# Mutations at the interface of a minibinder and a GNAT acetyltransferase

The target was a GNAT family N-acetyltransferase from Rhodobacterales, possibly a single domain of the full protein. Its binding site consisted mainly of β-strands, with adjoining loops and helices, and mixed hydrophobic patches with charged residues.

Target sequence: MTATLRRGGAGDADALARVFRACVLRGAREAYSPAQRLAWAGPAPDPGRWRAKLADTDIRIIEDRGQAVAFAGLKDACFDLLFVHPDHGGRGHARRLHDRLVAEARAAGTRMLTAHASHVSRPVFAHLGWQAGAAAEAARGGVMLGFTVMTLRLELPVQGVQGRTGGSSARPGSSQ

Starting sequence of the 66-residue binder: MKYLNVEILSDKKLKLDGKELDSSDFSIIQIFEDNKMTIQIKKTGTVYFVFKDKKGDLKAHEVEPN

Predicted complex (target, then binder):
């Protein structure tokens, strides 16, 4: 069966909290220490945080058999969110989410997107054609989390909006 | 998401929500076109993404890795 892509809504807050925590606590275990992952994820699921994100971020969700398994979000020309549940990696979900949001950003006249990629998402963004910039650390919950600035230029292609289909085999990371 | 107001005073000074900061207070991680940049507050380690909104006003929000 084919997973479906849809817009996120306020009712998805619990599902996004679940996917996010799985990505951070399990999917990032080879890239961040237990203390870093706990500080990043927080002490418990936080549906209120995700309800707020859903209200102010352009979020897309992939559902598989009625269950959210991946999501991404774009805000203020920043690709703010990219998370694929670790048990659903390698299915092209990251590319499908990415290409939908990028196509909409391009149609809206955006010329460049920025992301602050975790060690897990950095290779995913690289495979999607983003260029790596500066590496740095962000404070979160008393610890420092390494990340890489990533950029993607959205030059206007030759009339690329008339039903053009994407389709690449880039393998997304298991967590974001 | 909390937005902070930004005013660029010079190549080494800015205001963040009205508070004046200089190179002893923050570092620039990376500059992008259109007055976008990623900066870090030295004292706290907090990272902000600075951008221009639709009205042309500079804003910032805190960055989390994705």
């Amino acid at each position: 069966m084919t997973a479906t892509l849809r817009r996120g809504g306020a009712g998805d807050a619990d599902a996004l909290a679940r996917v996010f925590r799985a990505c951070v606590l399990r999917g990032a275990r080879e890239a961040y220490s237990p203390a870093q992952r706990l500080a990043w994820a927080g002490p418990a699921p936080d549906p209120g945080r995700w309800r707020a994100k859903l209200a102010d971020t352009d979020i897309r969700i992939i559902e598989d058999r009625g269950q959210a398994v991946a999501f991404a979000g774009l805000k203020d020309a920043c690709f703010d969110l990219l998370f694929v549940h670790p048990d659903h990696g390698g299915r092209g979900h990251a590319r499908r989410l990415h290409d939908r949001l990028v196509a909409e950003a391009r149609a809206a006249g955006t010329r460049m997107l920025t992301a602050h990629a975790s060690h897990v998402s950095r290779p995913v963004f690289a495979h999607l054609g983003w260029q790596a910039g500066a590496a740095a650390e962000a404070a979160r919950g008393g610890v420092m989390l390494g990340f890489t600035v990533m950029t993607l230029r959205l030059e206007l292609p030759v009339q690329g909006v008339q039903g053009r289909t994407g389709g690449s085999s880039a393998r997304p990371g298991s967590s974001q | 998401m909390k937005y902070l107001n930004v005013e660029i005073l010079s190549d080494k000074k800015l205001k963040l929500d009205g508070k004046e900061l200089d190179s002893s207070d923050f570092s620039i991680i990376q500059i992008f076109e259109d007055n976008k940049m990623t900066i870090q507050i030295k004292k706290t380690g907090t990272v902000y993404f600075v951008f221009k909104d639709k009205k042309g006003d500079l804003k910032a929000h805190e960055v989390e890795p994705n």

All structures and changes in binding were computed, and none was measured. Each mutant of the binder was built from and compared with the current lead, initially the starting design.

## Tyr3→Phe + Glu64→Asp

Binder Tyr3 hydrogen-bonded to target Lys75 and Asp76, while Glu64, in the binder's C-terminal tail, formed salt bridges with target Arg49 and Arg140. Predicted binding was reduced. Phe3 still lay against target Lys75 but lacked the hydrogen bonds, whereas Asp64 kept both bridges and added one to target Lys53. Either the missing hydroxyl or the shorter acid could have been responsible.

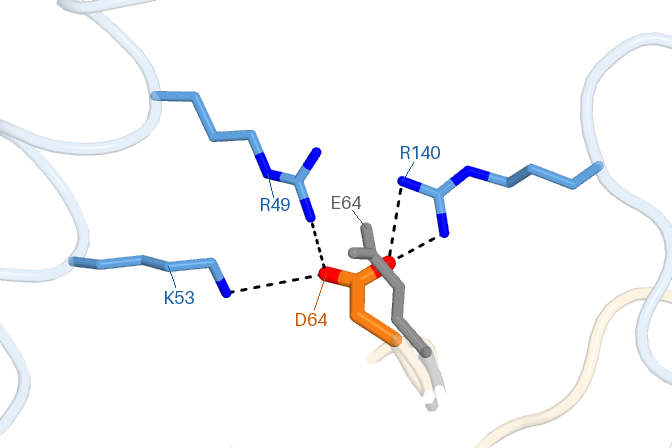
Glu64→Asp beside target Arg49, Lys53 and Arg140, with the old side chain gray, the new one orange and target residues blue. Each close-up shows one of several predicted models, with close polar atoms joined by dashes; the description keeps to bonds found in a majority of the models.

## Met1→Gln + Glu33→Met

Met1 touched target Lys75 and hydrogen-bonded through its backbone to target Asp56. Glu33, on binder strand 4, paired with target Arg153. The mutations left predicted binding essentially unchanged. Gln1 made no lasting contact, Met33 settled against target Met112, and binder Glu64 gained a bridge to target Lys53. These gains may have offset the losses.

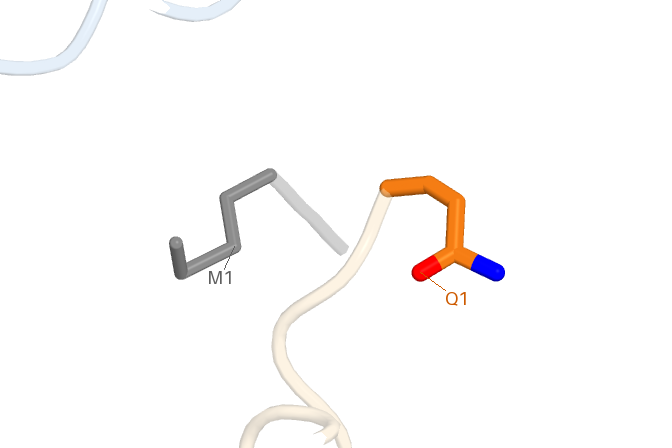
Met1→Gln, with the old binder superposed on the new pose and no target residue near enough to draw.

## Phe51→Leu + Glu62→His

Phe51, on binder strand 6, rested against target Asp76, while Glu62 on strand 7 had no stable partner. This mutant showed greatly reduced predicted binding. Leu51 retained the contact, His62 only grazed target Ala139 and Arg140, and binder Met1 lost its bond to target Asp56. Removing an aromatic ring, or an acid near an arginine, may have mattered, although the contacts explained little.

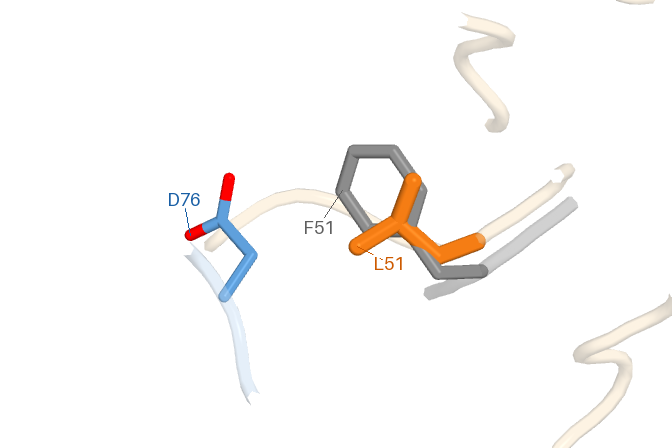
Phe51→Leu next to target Asp76.

## Val63→Thr + Asn66→Leu

In the binder's tail, Val63 lay against target His116. The terminal Asn66 hydrogen-bonded to target Ser121 and the backbone of target Phe79. Predicted binding was sharply reduced. Thr63 kept its contact, and Leu66 nestled among target Phe79, Leu81, Leu82, Phe83 and Phe125, with only its backbone hydrogen-bonding. The added packing apparently did not compensate for leucine's branched shape, the lost polar contacts or a more polar position 63.

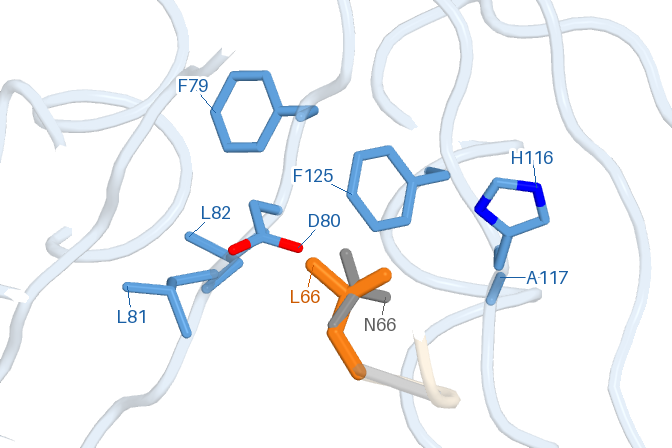
Asn66→Leu among target Phe79, Asp80, Leu81, Leu82, His116 and Phe125.

## Gln30→Glu + Gln40→Lys

Gln30 on binder strand 4 and Gln40 on strand 5 hydrogen-bonded to the target backbone at Ala134 and Glu137, respectively. There was no appreciable change in predicted binding. Both replacements preserved those bonds, which probably explained why the new charges were tolerated.

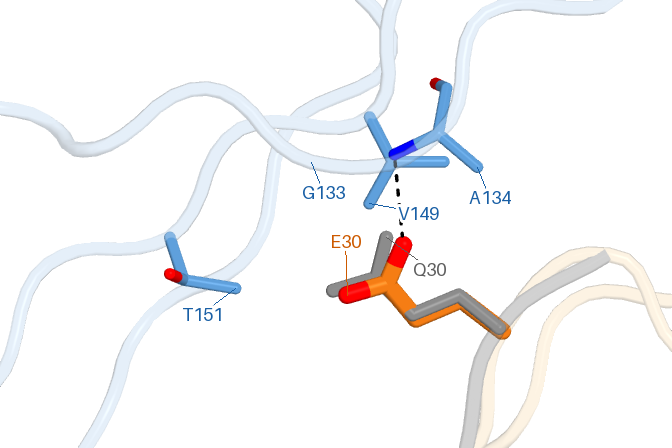
Gln30→Glu near target Gly133, Ala134, Val149 and Thr151.

## Glu33→Val + Pro65→Ser

Binder Glu33 bridged to target Arg153, and Pro65 sat against target Ser118, Leu145 and Phe147. Replacing both greatly reduced predicted binding. The complex could not be modelled reliably, so no new contacts were assigned. Since an earlier mutant had tolerated losing the bridge, proline's lost rigidity and packing were plausible causes, though valine may also have fitted poorly.

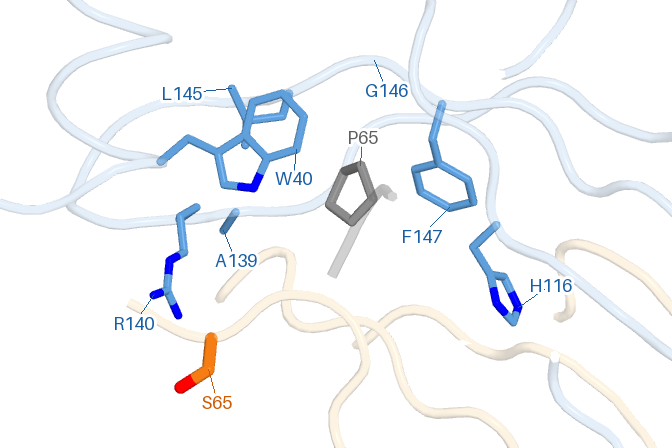
Pro65→Ser superposed on the earlier pose, with target Trp40, His116, Leu145 and Phe147.

## Met1→Glu + Val63→Gln

The backbone of binder Met1 bonded to target Asp56, and Val63 contacted target His116. Predicted binding was much reduced. Gln63 kept that contact and added a hydrogen bond to target Asp80, but Glu1 brought a negative charge close to target Asp56. Repulsion was a likely contributor, as was the cost of stripping water from a polar residue at position 63.

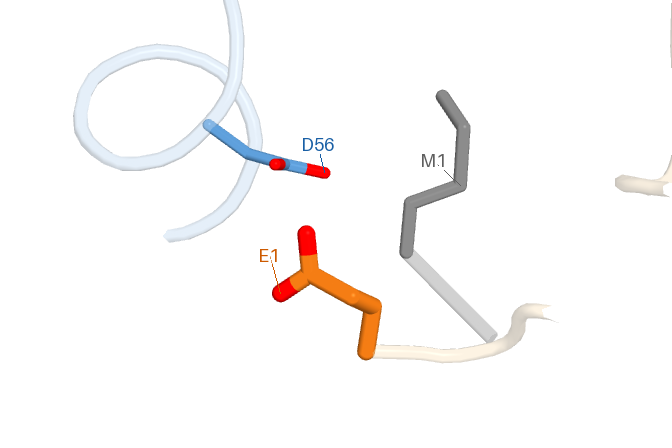
Met1→Glu near target Asp56, with the old binder superposed on the new pose.

## Ile29→Leu + Glu33→Arg

On binder strand 4, Ile29 touched target Ala136 and Glu33 paired with target Arg153. A large reduction in predicted binding followed. Leu29 maintained its contact, whereas Arg33 placed a positive charge beside target Arg153. Turning attraction into repulsion seemed the likelier cause.

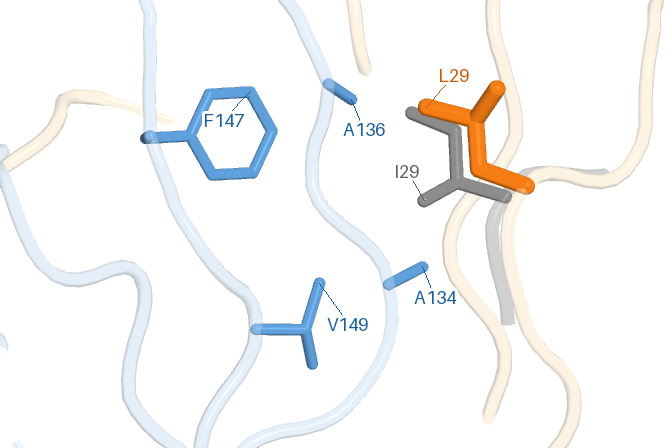
Ile29→Leu beside target Ala134, Ala136, Phe147 and Val149.

## Val47→Ile + Phe51→Asp

On binder strand 6, Val47 met target Ala138 and Phe147, and Phe51 met target Asp76. Predicted binding was greatly reduced. Ile47 kept both partners, but Asp51 merely brushed target Ala77, and the backbone bond between binder Gly45 and target Ala139 disappeared. Exchanging a ring for a small acid beside an acidic loop may have displaced the strand, despite new contacts elsewhere.

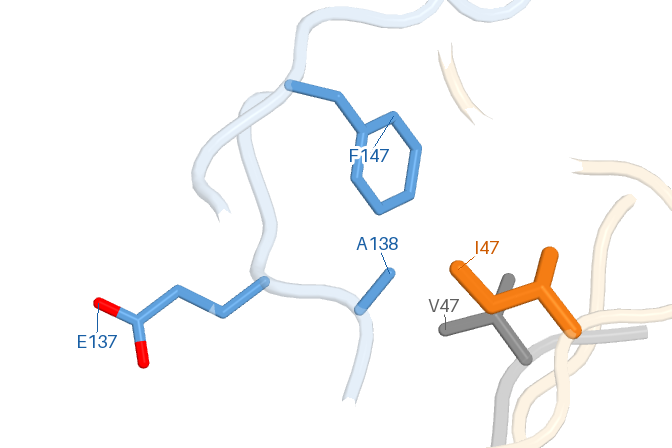
Val47→Ile with target Glu137, Ala138 and Phe147.

## Glu64→Gln + Asn66→Met

Binder Glu64 bridged target Arg49 and Arg140, while Asn66 hydrogen-bonded to target Phe79 and Ser121. Predicted binding stayed about the same. Gln64 traded the bridges for a hydrogen bond to target Arg140. Met66 kept the backbone bonds and contacted target Phe79, Leu81, Phe83, Ala115 and Phe125. Its flexible, unbranched chain may have fitted this pocket well enough to balance the polar losses.

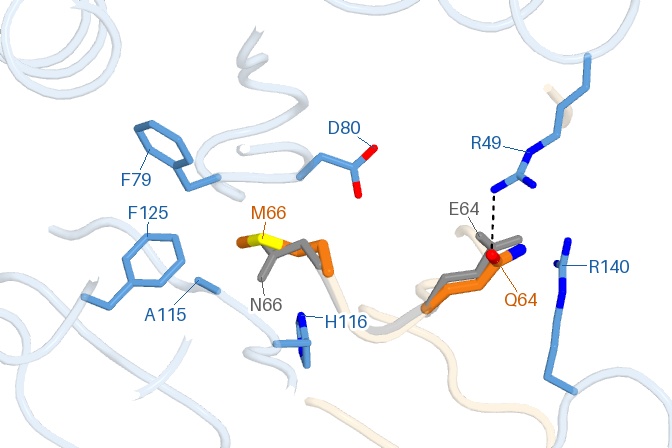
Glu64→Gln + Asn66→Met with target Arg49, Phe79, Ala115, Phe125 and Arg140.

## Glu64→Asp + Asn66→Tyr

In the current lead, Glu64 engaged both target arginines and Asn66 occupied the pocket by target Phe79 and Phe125. This pair reduced predicted binding. Asp64 again added a bridge to target Lys53, but Tyr66 moved toward target Trp40, Leu145 and Phe147, and binder Pro65 lost packing. The ring was probably too large for the pocket, although a cost from aspartate remained possible.

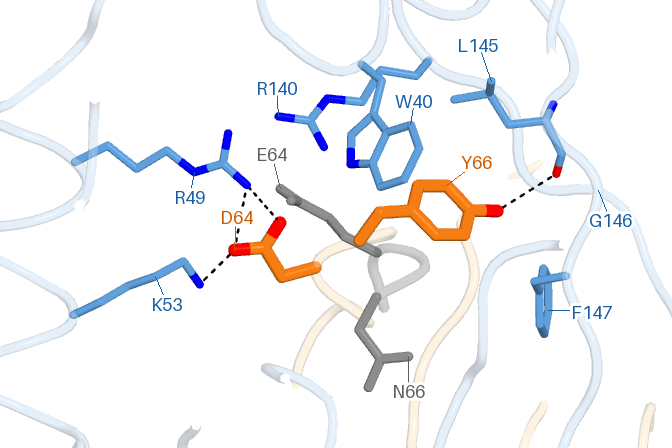
Glu64→Asp + Asn66→Tyr with target Trp40, Arg49, Lys53, Arg140, Leu145 and Phe147.

## Glu62→Gln + Glu64→Arg

Binder Glu62 had no persistent contact, whereas Glu64 paired with target Arg49 and Arg140. Predicted binding was severely reduced, and no dependable placement of the binder emerged. An arginine facing these two target arginines would be expected to repel them, and neutralizing Glu62 may have compounded the effect.

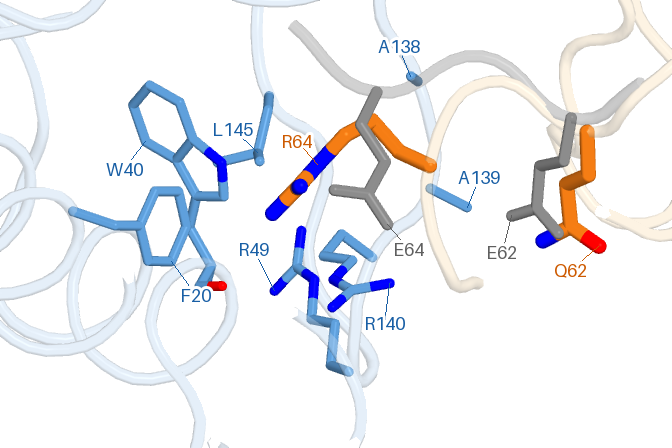
Glu62→Gln + Glu64→Arg superposed on the earlier pose, near target Trp40, Arg49, Ala139 and Arg140.

## Ile29→Lys + Glu64→Leu

Binder Ile29 covered target Ala136, and Glu64 countered the charges of target Arg49 and Arg140. The mutant's predicted binding was greatly reduced, with its position on the target uncertain. Unlike glutamine, leucine could not hydrogen-bond to the arginines, while lysine introduced charge at a nonpolar contact. Either could have caused the loss.

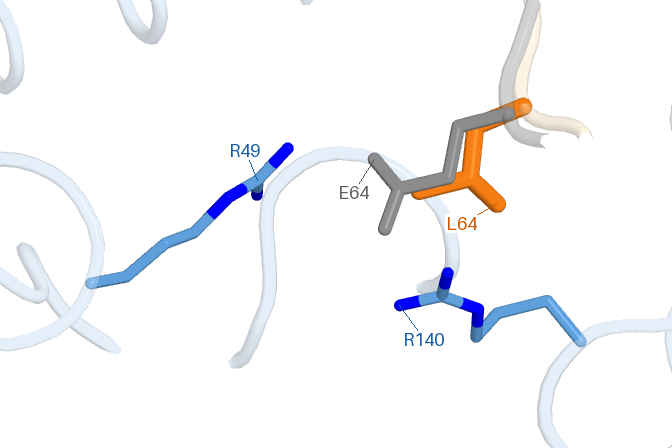
Glu64→Leu with target Arg49 and Arg140.

## Tyr3→Trp + Glu64→Arg

Binder Tyr3 bonded to target Lys75 and Asp76, and Glu64 to target Arg49 and Arg140. Together the mutations sharply reduced predicted binding and yielded no trustworthy complex. This second result with Arg64 was consistent with charge repulsion, but the bulkier tryptophan could also have contributed.

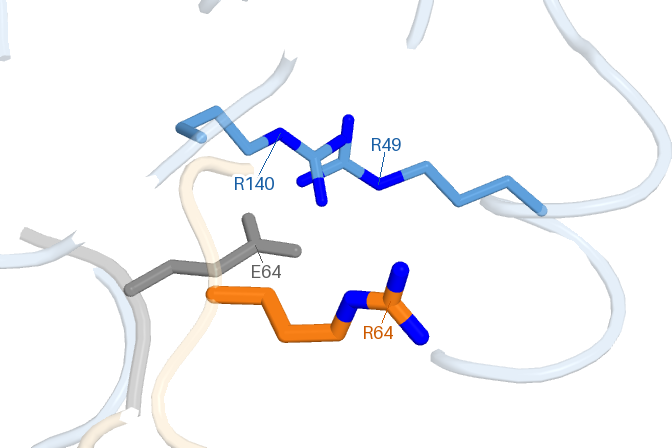
Glu64→Arg superposed on the earlier pose, beside target Arg49 and Arg140.

## Gln40→Arg + His61→Phe

Binder Gln40 bonded to the backbone of target Glu137, while His61 on strand 7 scarcely reached target Asp76. Predicted binding was improved, and this mutant became the current lead. Phe61 lay against target Lys75, Asp76 and Cys78, binder Pro65 gained contact with target Trp40, and Arg40 only skimmed target Glu137 and Met144. Fuller packing by the phenyl ring was a plausible explanation, but neither mutation was tested alone.

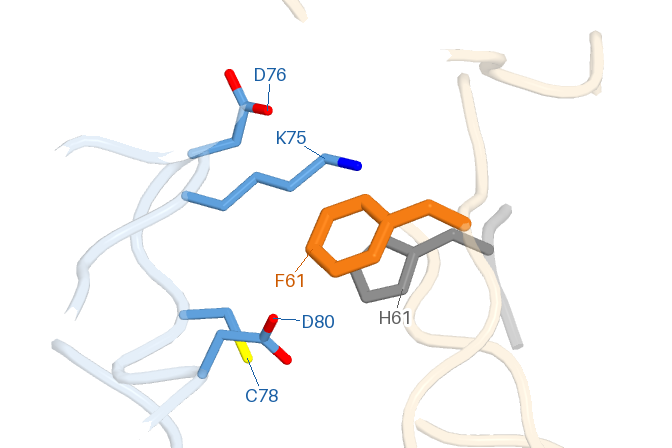
His61→Phe beside target Lys75, Asp76, Cys78 and Asp80.

## Phe51→Arg + Asn66→Arg

In the new lead, Phe51 touched target Asp76, and Asn66 sat among target Asp80, Leu81, Phe83 and Phe125. Predicted binding was greatly reduced. Arg51 formed a salt bridge with target Asp76, but binder Tyr3 lost its hydrogen bond to that residue. Arg66 lost asparagine's side-chain bonds and approached target Arg49 and Lys53. Repulsion and the disrupted bonds probably outweighed the new bridge.

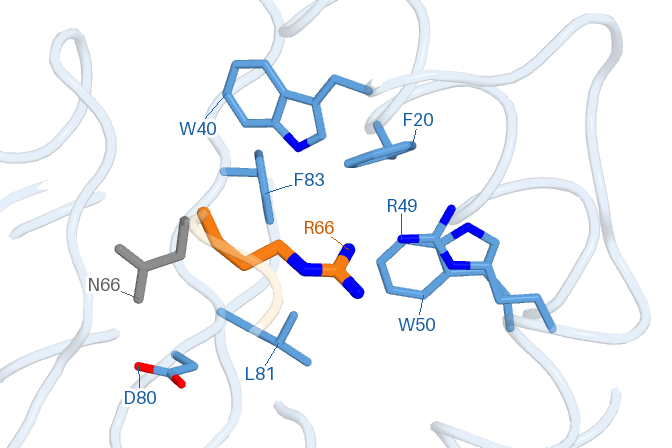
Asn66→Arg among target Trp40, Arg49, Asp80, Leu81 and Phe83.

## Gln30→Ala + Lys36→Gln

Binder Gln30 bonded to the backbone of target Ala134 and touched target Val149, while Lys36 on strand 5 made only glancing contact with target Ala77 and Met112. The pair improved predicted binding and was carried forward. Ala30 retained only the contact with target Val149, whereas Gln36 hydrogen-bonded to target Thr114 and the backbone of target Met112. A neutral amide may have suited this strand better than lysine, although the two mutations' effects were not separated.

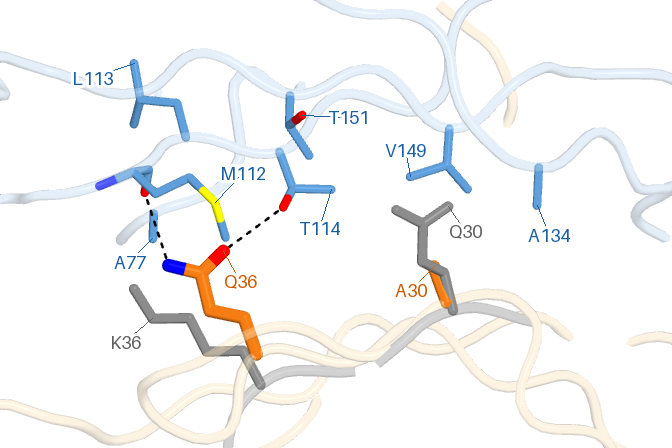
Gln30→Ala + Lys36→Gln with target Ala77, Met112, Thr114, Ala134 and Val149.

## Glu33→Ser + Asp34→Pro

In the current lead, Glu33 now only brushed target Arg153, and Asp34 in the adjoining loop lightly touched target Arg111. Predicted binding was much reduced, and the binder could not be placed with confidence. Such marginal contacts did not explain the loss. Proline may have distorted the loop, or removing two acids may have weakened longer-range attraction.

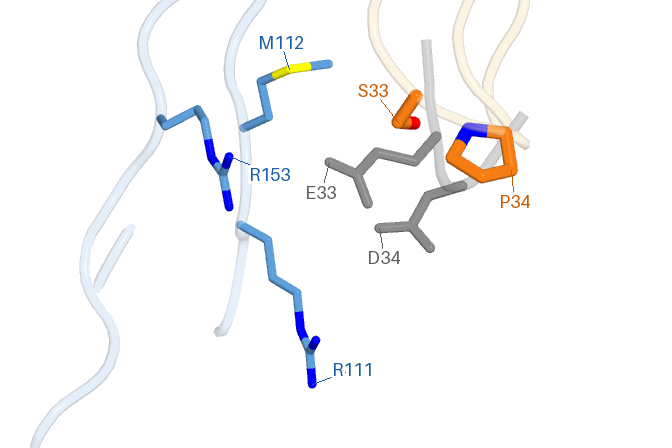
Glu33→Ser + Asp34→Pro superposed on the earlier pose, near target Arg111, Met112 and Arg153.

## Gln30→Ala + Lys36→Gln + Gln40→Arg + His61→Phe

The best design carried these four mutations. Its predicted binding was greatly improved over the starting design, and its interface was modelled with confidence. In this complex, binder Arg40 hydrogen-bonded to the backbone of target Glu137.

Final sequence: MKYLNVEILSDKKLKLDGKELDSSDFSIIAIFEDNQMTIRIKKTGTVYFVFKDKKGDLKAFEVEPN

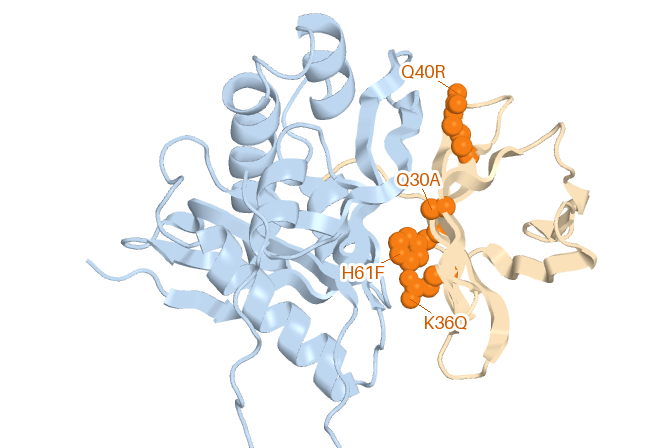
The final complex, with the target pale blue, the binder pale orange and side chains differing from the start as orange spheres.

## What the predictions favored

Along the binder's strands, the predictions favored aromatic and aliphatic packing. Phe49, Phe51 and Phe61 covered the target's Lys75–Cys78 segment, Phe32 met target Met112 and Val149, and Ile29 and Val47 met target Ala136 and Ala138. Hydrogen bonds from binder Tyr3, Gln36, Thr38, Arg40 and the Gly45 backbone accompanied this packing, while alanine sufficed at position 30. Binder positions 32, 38, 45 and 49 were never varied, and because mutations came in pairs, the preferences elsewhere remained inferences.

In the tail, the predictions favored valine at 63, glutamate at 64 facing the target's arginines, proline at 65 and asparagine in the pocket at 66. Gln64 with Met66 was a comparable alternative.

The clearest feature to avoid was like charge: basic residues at binder positions 33, 64 or 66, or an acid at position 1. Predicted binding was also reduced in mutants that replaced binder Tyr3, Ile29, Phe51, Glu62 or Pro65, made position 63 polar, or placed proline at 34, aspartate or leucine at 64, or leucine or tyrosine at 66. Both improvements gave a weakly engaged position closer contacts while leaving the tail's sequence intact.